Interviewer: The target is a response regulatory domain-containing protein from Bacteroidota: METGTAQQRITLAFINDNSPILDLNCDNLVASGLEVLFRSENIEDGLSQLSALKELPKVCIIDLDFYNKNVLVQLQKLRTQYPTIKLIAHSDIDTEKTVKSLLEIGFAGYLLIGSDADDFRKAIEVATK

The starting antibody Fv, numbered sequentially along its heavy (H:) and light (L:) chains, is: VH: QVQLVQSGAEVKKPGASVKVSCKASGYTFTGYYMHWVRQAPGQGLEWMGYINPDNGDTNYHQNFKDRVTMTRDTSISTAYMELSRLRSDDTAVYYCARDYNLGTERAIFSPWGQGTTVTVSS VL: DIVMSQSPSSLSASVGDRVTITCKSSQSIYDSLMRLAALAWYQQKPGKSPKLLIYWTSYRASGVPDRFSGSGSGTDFTLTISSLQPEDFATYYCQQGYSGVTFGQGTKLEIK

A model of the two together, with the target as the first chain:
């Protein structure tokens, strides 16, 4: 909604989001003035929902489980198809190989499992500056 | 293959302007910021600024802000840097360099263009 | 601007030597989101454009030999060549990408 405010709202999507704890973080982010365009249960559904949007989110927060090698292929597809979206991983996986792959794909950062809404807000603000 | 190809060498007189082009291929041009860096003879690298080719937004280093203009033409995947009111100390090799769009604070340059020599002499 | 100070400004070494080049930033360039310092190293040979060697302090770019390594923390960084080869004759630059972009002044490496 554009109601004459001098600041643009930062728009988000949550991809691969299956956690009740993320429900609380999402609610707190919305209450603080951020707009969540969608939440998807997996990356494939996230890609489908992105393709249907007229205006893309500025940030996608992606909950990651790197035990599935197809995840990296899907992330590369996401980056290639939507190069203007800032990607933030949410994960407890930080092996050197996985981190290098995220850096080469072009992630703006990652948040550890257990991050709270303030951590999310700070990460989103840094990624969109 | 990701590649940046720049326009040829230029010889200019003080007070003139120069416009250098940088044609990108092998990747989605609008997805990555384009930076300009120059190198005076025998000297180090000096960052000039960037353009976001998706929307045309620019950010210039303070030393160039009043003389540099960065533009792009997305239909031909080409970025441009124009430097006006040239002085002899603007003699340098000018590079374009691609960055990942990771946010404005995290520049990593790969690849670089081959460089364009600009000579300013009276 | 964040000042990047390299040391030494030049050095001469023999093939097979271990070479260390240092870079110091005037303030921390540690990124809490990536949990890494936003520090890159470039190699530039005479008459050529720079080539990315190391990004995010310690990650080697594709195709860079494993004799090149980077390390460091917040403000103090090193590039190490573990066994110098004749093709490593070049000038090396560090670069911060944390707040704007600044480069170190360069280190010229000459091979005996």

Designer: All structures and binding effects here are computed predictions, not measurements.

Interviewer: What happens with H:asparagine 101 to lysine and L:methionine 34 to valine?

Designer: H:Asn101, in CDR-H3, has no steady contact, while L:Met34, in CDR-L1, rests on the target's Leu103 and Gly109. The design is predicted to bind worse than the start. No reliable pose emerges, so the cause is unclear.

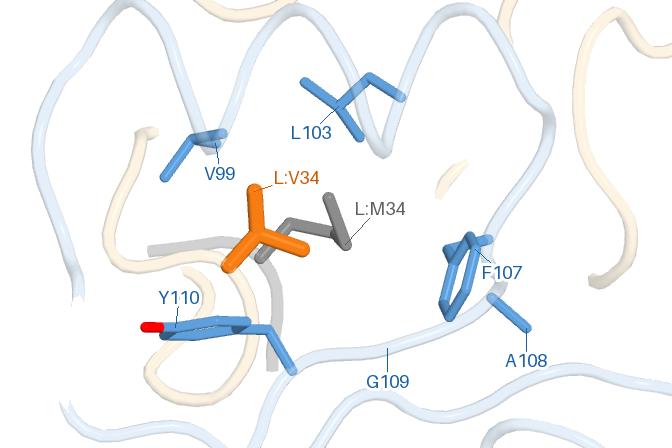
L:methionine 34 to valine, with the old side chain gray, the new one orange, and target residues, including Leu103 and Gly109, blue. In every panel, a dashed line is a polar contact in that particular model; a bond that most other predictions lack is treated as absent in the text.

Interviewer: What about L:methionine 34 to leucine with L:arginine 35 to tyrosine?

Designer: Next to the methionine, L:Arg35 lies against target Tyr110 and Leu112. The pair is computed to be unfavorable, with an uncertain pose. Losing a flexible, positively charged side chain may contribute.

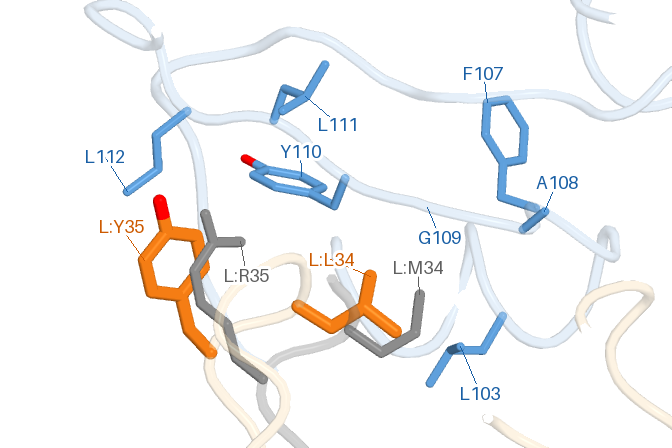
L:methionine 34 to leucine and L:arginine 35 to tyrosine, near target Leu103, Tyr110 and Leu112.

Interviewer: And H:arginine 106 to serine with L:leucine 33 to arginine?

Designer: H:Arg106, in CDR-H3, grazes target Val126, while L:Leu33 nestles against Gly109, Ala123 and Val126. These mutations are predicted to destabilize the complex. The new contacts are unresolved, but a charge plausibly suits that nonpolar patch poorly.

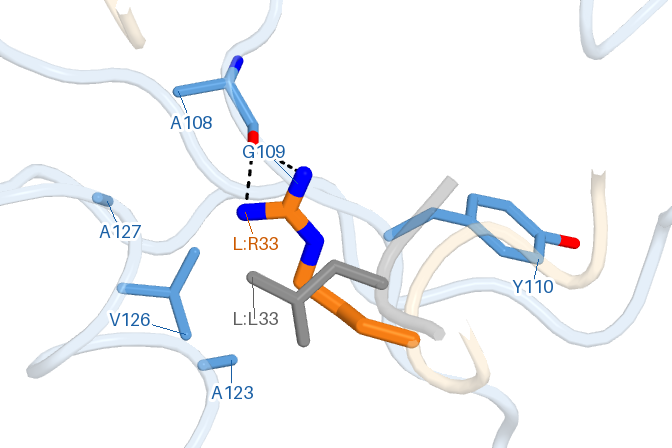
L:leucine 33 to arginine, near target Gly109, Ala123 and Val126.

Interviewer: How does L:methionine 34 to valine fare with L:arginine 35 to alanine?

Designer: The original pair covers target Leu103, Gly109, Tyr110 and Leu112. This design is predicted to bind worse and has no dependable pose. Shortening both side chains may leave that surface uncovered.

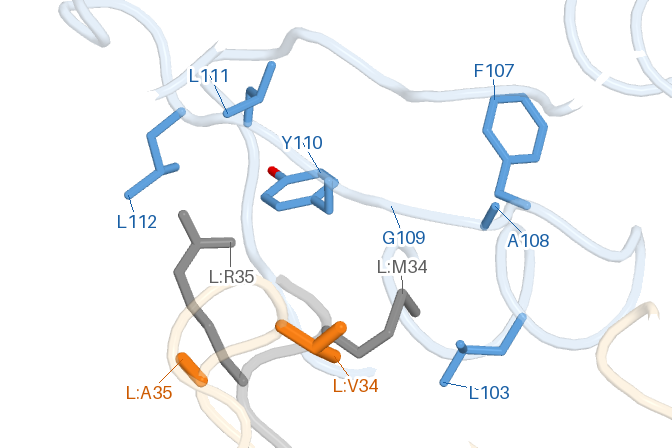
L:methionine 34 to valine and L:arginine 35 to alanine, near target Leu103, Gly109 and Tyr110.

Interviewer: What of L:leucine 33 to valine and L:arginine 35 to proline?

Designer: The leucine reaches the target helix bearing Ala123 and Val126, and the arginine meets the strand at Tyr110. The result is computed to be unfavorable. Without a clear pose, I can only suggest that valine falls short or proline distorts the loop.

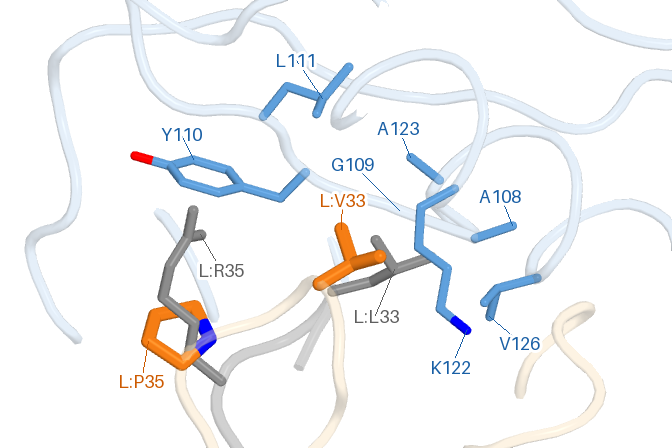
L:leucine 33 to valine and L:arginine 35 to proline, near target Tyr110, Ala123 and Val126.

Interviewer: And H:tyrosine 32 to alanine with H:glycine 103 to tryptophan?

Designer: H:Tyr32, in CDR-H1, leans on target Arg79, and H:Gly103 skims Lys86 and Ala127. The pair is predicted to destabilize the complex, leaving its geometry uncertain. Lost tyrosine packing or crowding by tryptophan could be responsible.

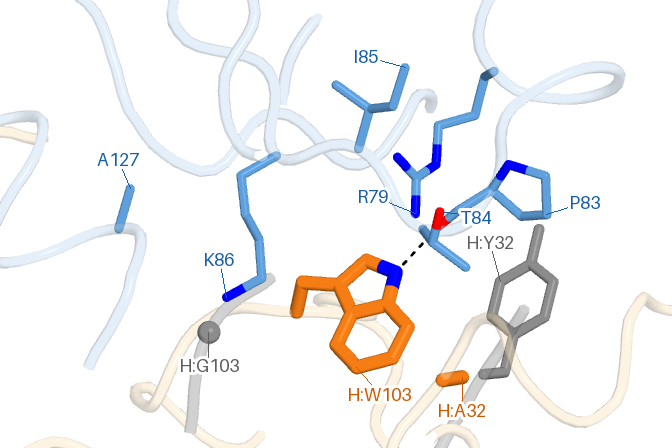
H:tyrosine 32 to alanine and H:glycine 103 to tryptophan, near target Arg79, Lys86 and Ala127.

Interviewer: What about H:tyrosine 32 to histidine and H:asparagine 101 to histidine?

Designer: Of the old residues, only the tyrosine has a steady partner, target Arg79. The design is predicted to bind worse, with no trustworthy contacts to explain why. The start remains the best design so far.

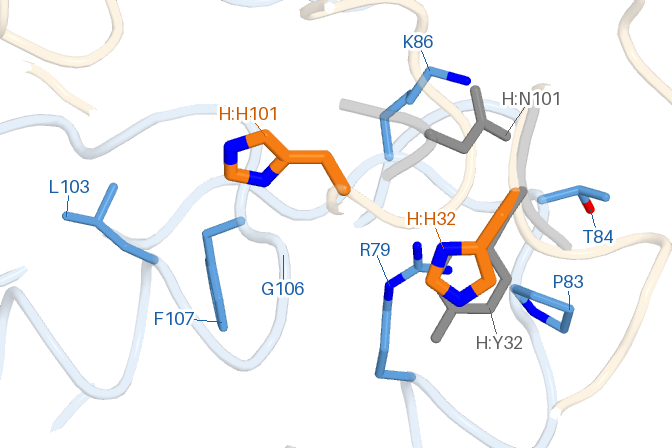
H:tyrosine 32 to histidine and H:asparagine 101 to histidine, laid onto the earlier pose near target Arg79 and Leu103.

Interviewer: How about H:leucine 102 to tyrosine with L:tryptophan 56 to isoleucine?

Designer: H:Leu102 only brushes target Lys86, Phe107 and Ala108, while L:Trp56, in CDR-L2, covers Leu103. The combination is computed to be unfavorable. Its pose is unsettled, though target Leu103 may prefer an aromatic face to a branched side chain.

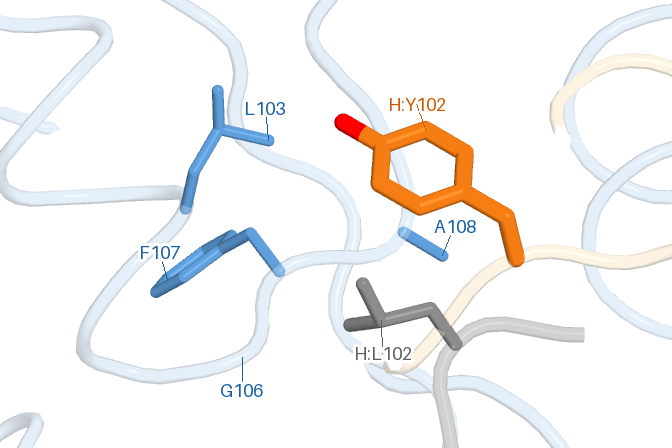
H:leucine 102 to tyrosine, near target Leu103, Phe107 and Ala108.

Interviewer: And H:asparagine 101 to valine, H:leucine 102 to tyrosine and L:tryptophan 56 to phenylalanine?

Designer: The old heavy-chain residues make little contact, and the tryptophan sits on target Leu103. This design is predicted to bind better and becomes the best design so far. H:Val101 and L:Phe56 both meet target Leu103, while H:Tyr102 lies against Arg79, Thr80 and Pro83. Elsewhere, H:Tyr32 loses target Arg79, L:Met34 loses Gly109 and L:Tyr59 loses Leu103. Fuller CDR-H3 packing may outweigh those losses, but the previous design also has H:Tyr102, so that mutation does not guarantee a gain.

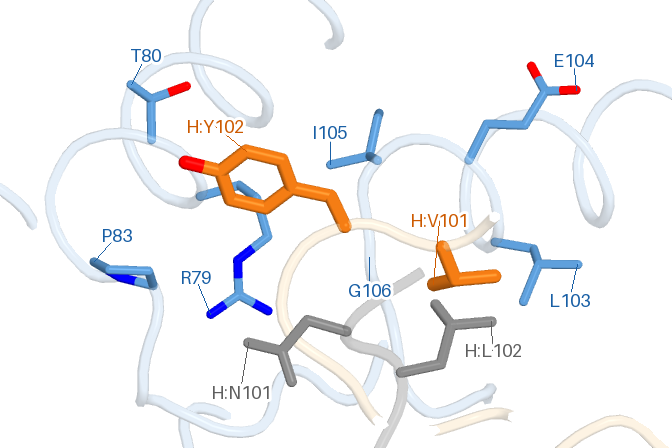
H:asparagine 101 to valine and H:leucine 102 to tyrosine, near target Arg79, Pro83 and Leu103, with the old binder laid onto the new pose.

Interviewer: From there, what about L:leucine 33 to isoleucine, L:tyrosine 59 to arginine and L:tyrosine 98 to alanine?

Designer: L:Leu33 now fits against target Ala108, Ala123, Val126 and Ala127, with a backbone-to-backbone hydrogen bond to Tyr110. L:Tyr59, in CDR-L2, lies along the target helix at Glu96, Val99 and Lys100, while L:Tyr98, in CDR-L3, has no steady partner. The mutations are predicted to destabilize the complex greatly, and no convincing pose remains. Either packing site may be disrupted.

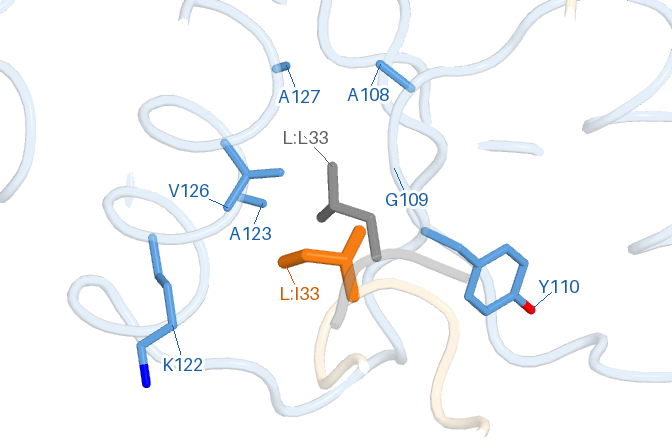
L:leucine 33 to isoleucine, near target Ala108, Ala123, Val126 and Ala127.

Interviewer: What happens with L:methionine 34 to isoleucine and L:arginine 35 to lysine?

Designer: The methionine touches target Leu103, and the arginine Tyr110 and Leu112. The pair is computed to be favorable and is carried forward. L:Ile34 keeps the Leu103 contact, while L:Lys35 rests on target Tyr110 and hydrogen-bonds to its backbone. Unlike the earlier replacements at position 35, lysine preserves the positive charge. That and the new bond may help, though neither mutation is seen alone.

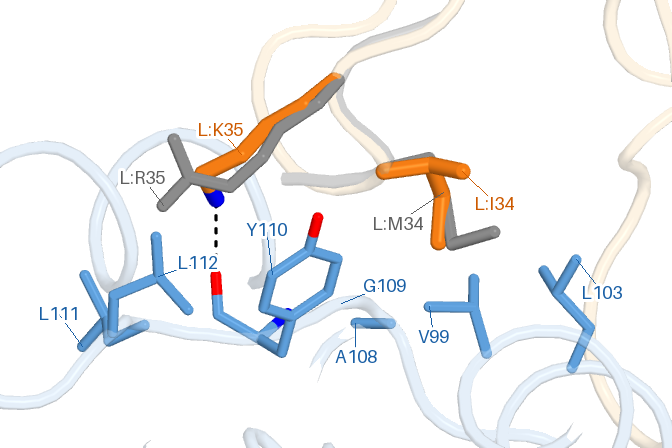
L:methionine 34 to isoleucine and L:arginine 35 to lysine, near target Leu103, Tyr110 and Leu112.

Interviewer: And H:tyrosine 102 to arginine with L:tyrosine 59 to alanine?

Designer: H:Tyr102 sits against target Arg79, and L:Tyr59 spans Glu96, Val99, Lys100 and Leu103. The design is predicted to bind far worse than the best design so far. It cannot be placed reliably, but arginine might repel target Arg79, and alanine cannot cover the helix as a ring does.

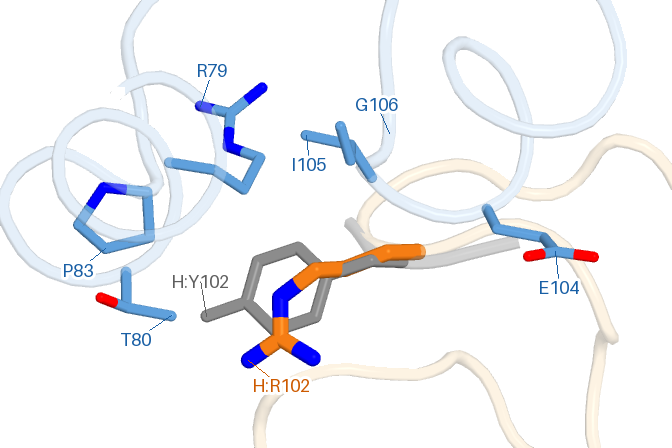
H:tyrosine 102 to arginine, laid onto the earlier pose near target Arg79, Thr80 and Pro83.

Interviewer: What of H:arginine 106 to tyrosine, L:leucine 33 to tyrosine and L:isoleucine 34 to glutamine?

Designer: H:Arg106 now hydrogen-bonds to the backbone of target Ala108 and, like L:Ile34, touches Leu103. L:Leu33 occupies its nonpolar patch. The set is computed to be strongly unfavorable, with no well-defined pose. A lost hydrogen bond, excess bulk in the patch or polarity beside target Leu103 could each contribute.

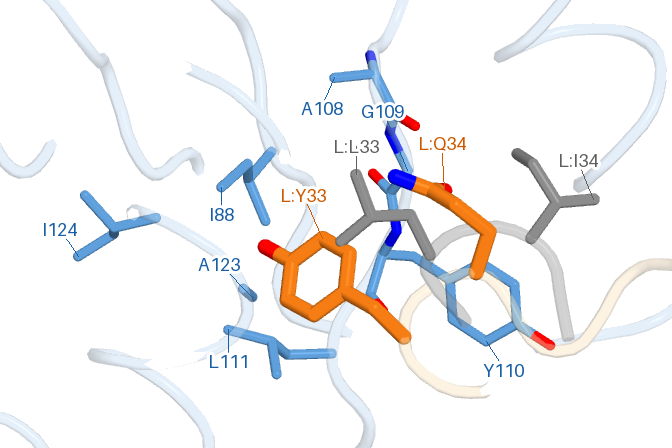
L:leucine 33 to tyrosine and L:isoleucine 34 to glutamine, laid onto the earlier pose near target Ala108, Tyr110 and Ala123.

Interviewer: How about H:tyrosine 102 to proline with L:isoleucine 34 to methionine?

Designer: The old residues contact target Arg79 and Leu103, respectively. Predicted binding is about unchanged, so neither mutation is kept. H:Pro102 meets target Arg79, Ile105 and Gly106, and L:Met34 stays on Leu103. H:Arg106 gains packing against target Ala108, while framework residue L:Tyr55 touches Leu103 and hydrogen-bonds to Glu104. These extra contacts bring no clear computed benefit.

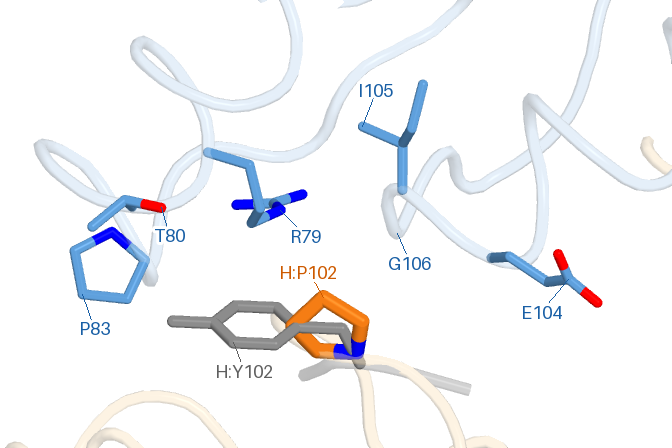
H:tyrosine 102 to proline, near target Arg79, Ile105 and Gly106.

Interviewer: And H:valine 101 to asparagine with H:tyrosine 102 to proline?

Designer: The valine rests on target Leu103 and the tyrosine on Arg79. This pair is predicted to stabilize the complex and is kept. The restored H:Asn101 touches target Leu103 and hydrogen-bonds to its backbone, while H:Pro102 fits against Arg79, Glu104, Ile105 and Gly106. In CDR-H2, H:Asn52 and H:Asp54 gain hydrogen bonds to target Thr84, and the aspartate also meets Pro83. Meanwhile, H:Tyr100 lets go of target Glu104, and L:Tyr55 of Lys100. Since the same asparagine has no steady contact in the starting design, proline may shape the loop so that it can engage.

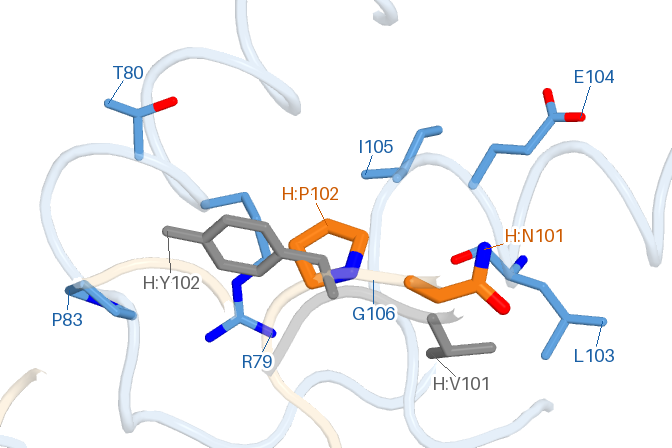
H:valine 101 to asparagine and H:tyrosine 102 to proline, near target Arg79, Leu103 and Gly106.

Interviewer: What about H:glycine 31 to valine with H:arginine 106 to lysine?

Designer: H:Gly31, in CDR-H1, hardly reaches target Pro83. H:Arg106 lies against target Leu103 and Ala108 and hydrogen-bonds to the backbones of Phe107 and Ala108. The design is predicted to bind better, and both mutations stay. H:Val31 now rests on target Pro83, while H:Lys106 keeps only the packing and bond at Ala108. H:Tyr33 gains a hydrogen bond to target Lys86, and L:Ile34 loses a contact with Gly109. Nonpolar packing against the proline ring may help, but the two effects cannot be separated.

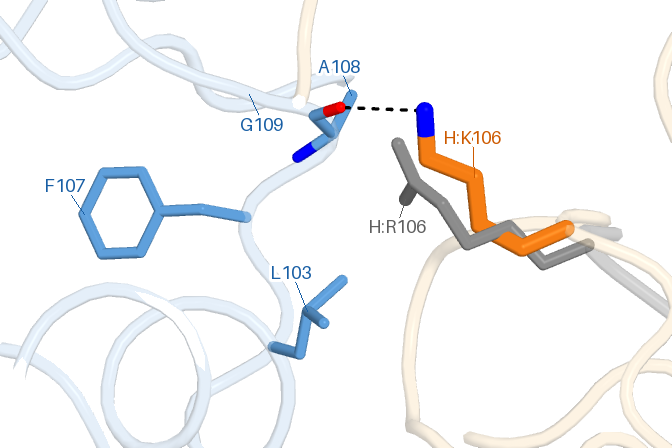
H:arginine 106 to lysine, near target Leu103, Phe107 and Ala108.

Interviewer: Which design is best overall?

Designer: That one, which is predicted to bind far better than the start and has a confidently modelled interface. It differs by H:Val31, H:Pro102, H:Lys106, L:Ile34, L:Lys35 and L:Phe56. Its sequence is: VH: QVQLVQSGAEVKKPGASVKVSCKASGYTFTVYYMHWVRQAPGQGLEWMGYINPDNGDTNYHQNFKDRVTMTRDTSISTAYMELSRLRSDDTAVYYCARDYNPGTEKAIFSPWGQGTTVTVSS VL: DIVMSQSPSSLSASVGDRVTITCKSSQSIYDSLIKLAALAWYQQKPGKSPKLLIYFTSYRASGVPDRFSGSGSGTDFTLTISSLQPEDFATYYCQQGYSGVTFGQGTKLEIK

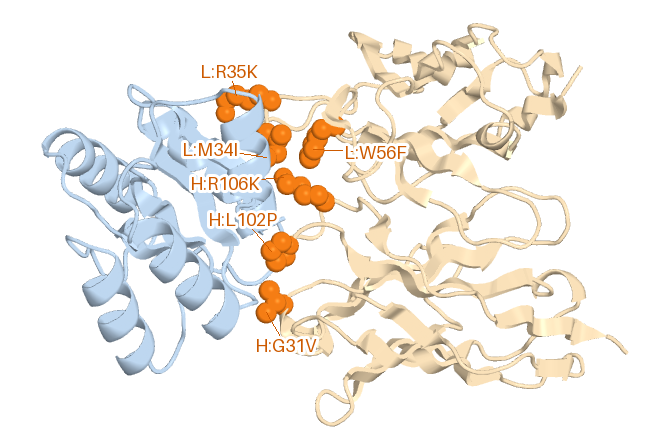
The whole final complex, with the target pale blue, the binder pale orange and side chains that differ from the start as orange spheres.

Interviewer: What does this target want from a binder?

Designer: The predictions favor nonpolar packing combined with hydrogen bonds to the target's backbone. In the light chain, that means L:Leu33 in the patch around target Ala123 and Val126, nonpolar L:Ile34 and aromatic L:Phe56 on Leu103, and the ring of L:Tyr59 along Glu96, Val99 and Lys100. In the heavy chain, compact H:Val31 and H:Pro102 cover target Pro83 and Arg79.

The donors H:Asn101, H:Lys106 and L:Lys35 reach the target backbone at Leu103, Ala108 and Tyr110, respectively. Polar H:Asn52 and H:Asp54 hold target Thr84, while Lys86 takes a hydrogen bond from H:Tyr33 and a salt bridge from H:Glu105.

The predictions disfavor replacing L:Leu33 or L:Tyr59, removing the charge of L:Lys35 or H:Lys106, losing the ring of L:Phe56, and placing arginine beside target Arg79. Because every design changes several residues at once, each of these preferences is an inference from combinations.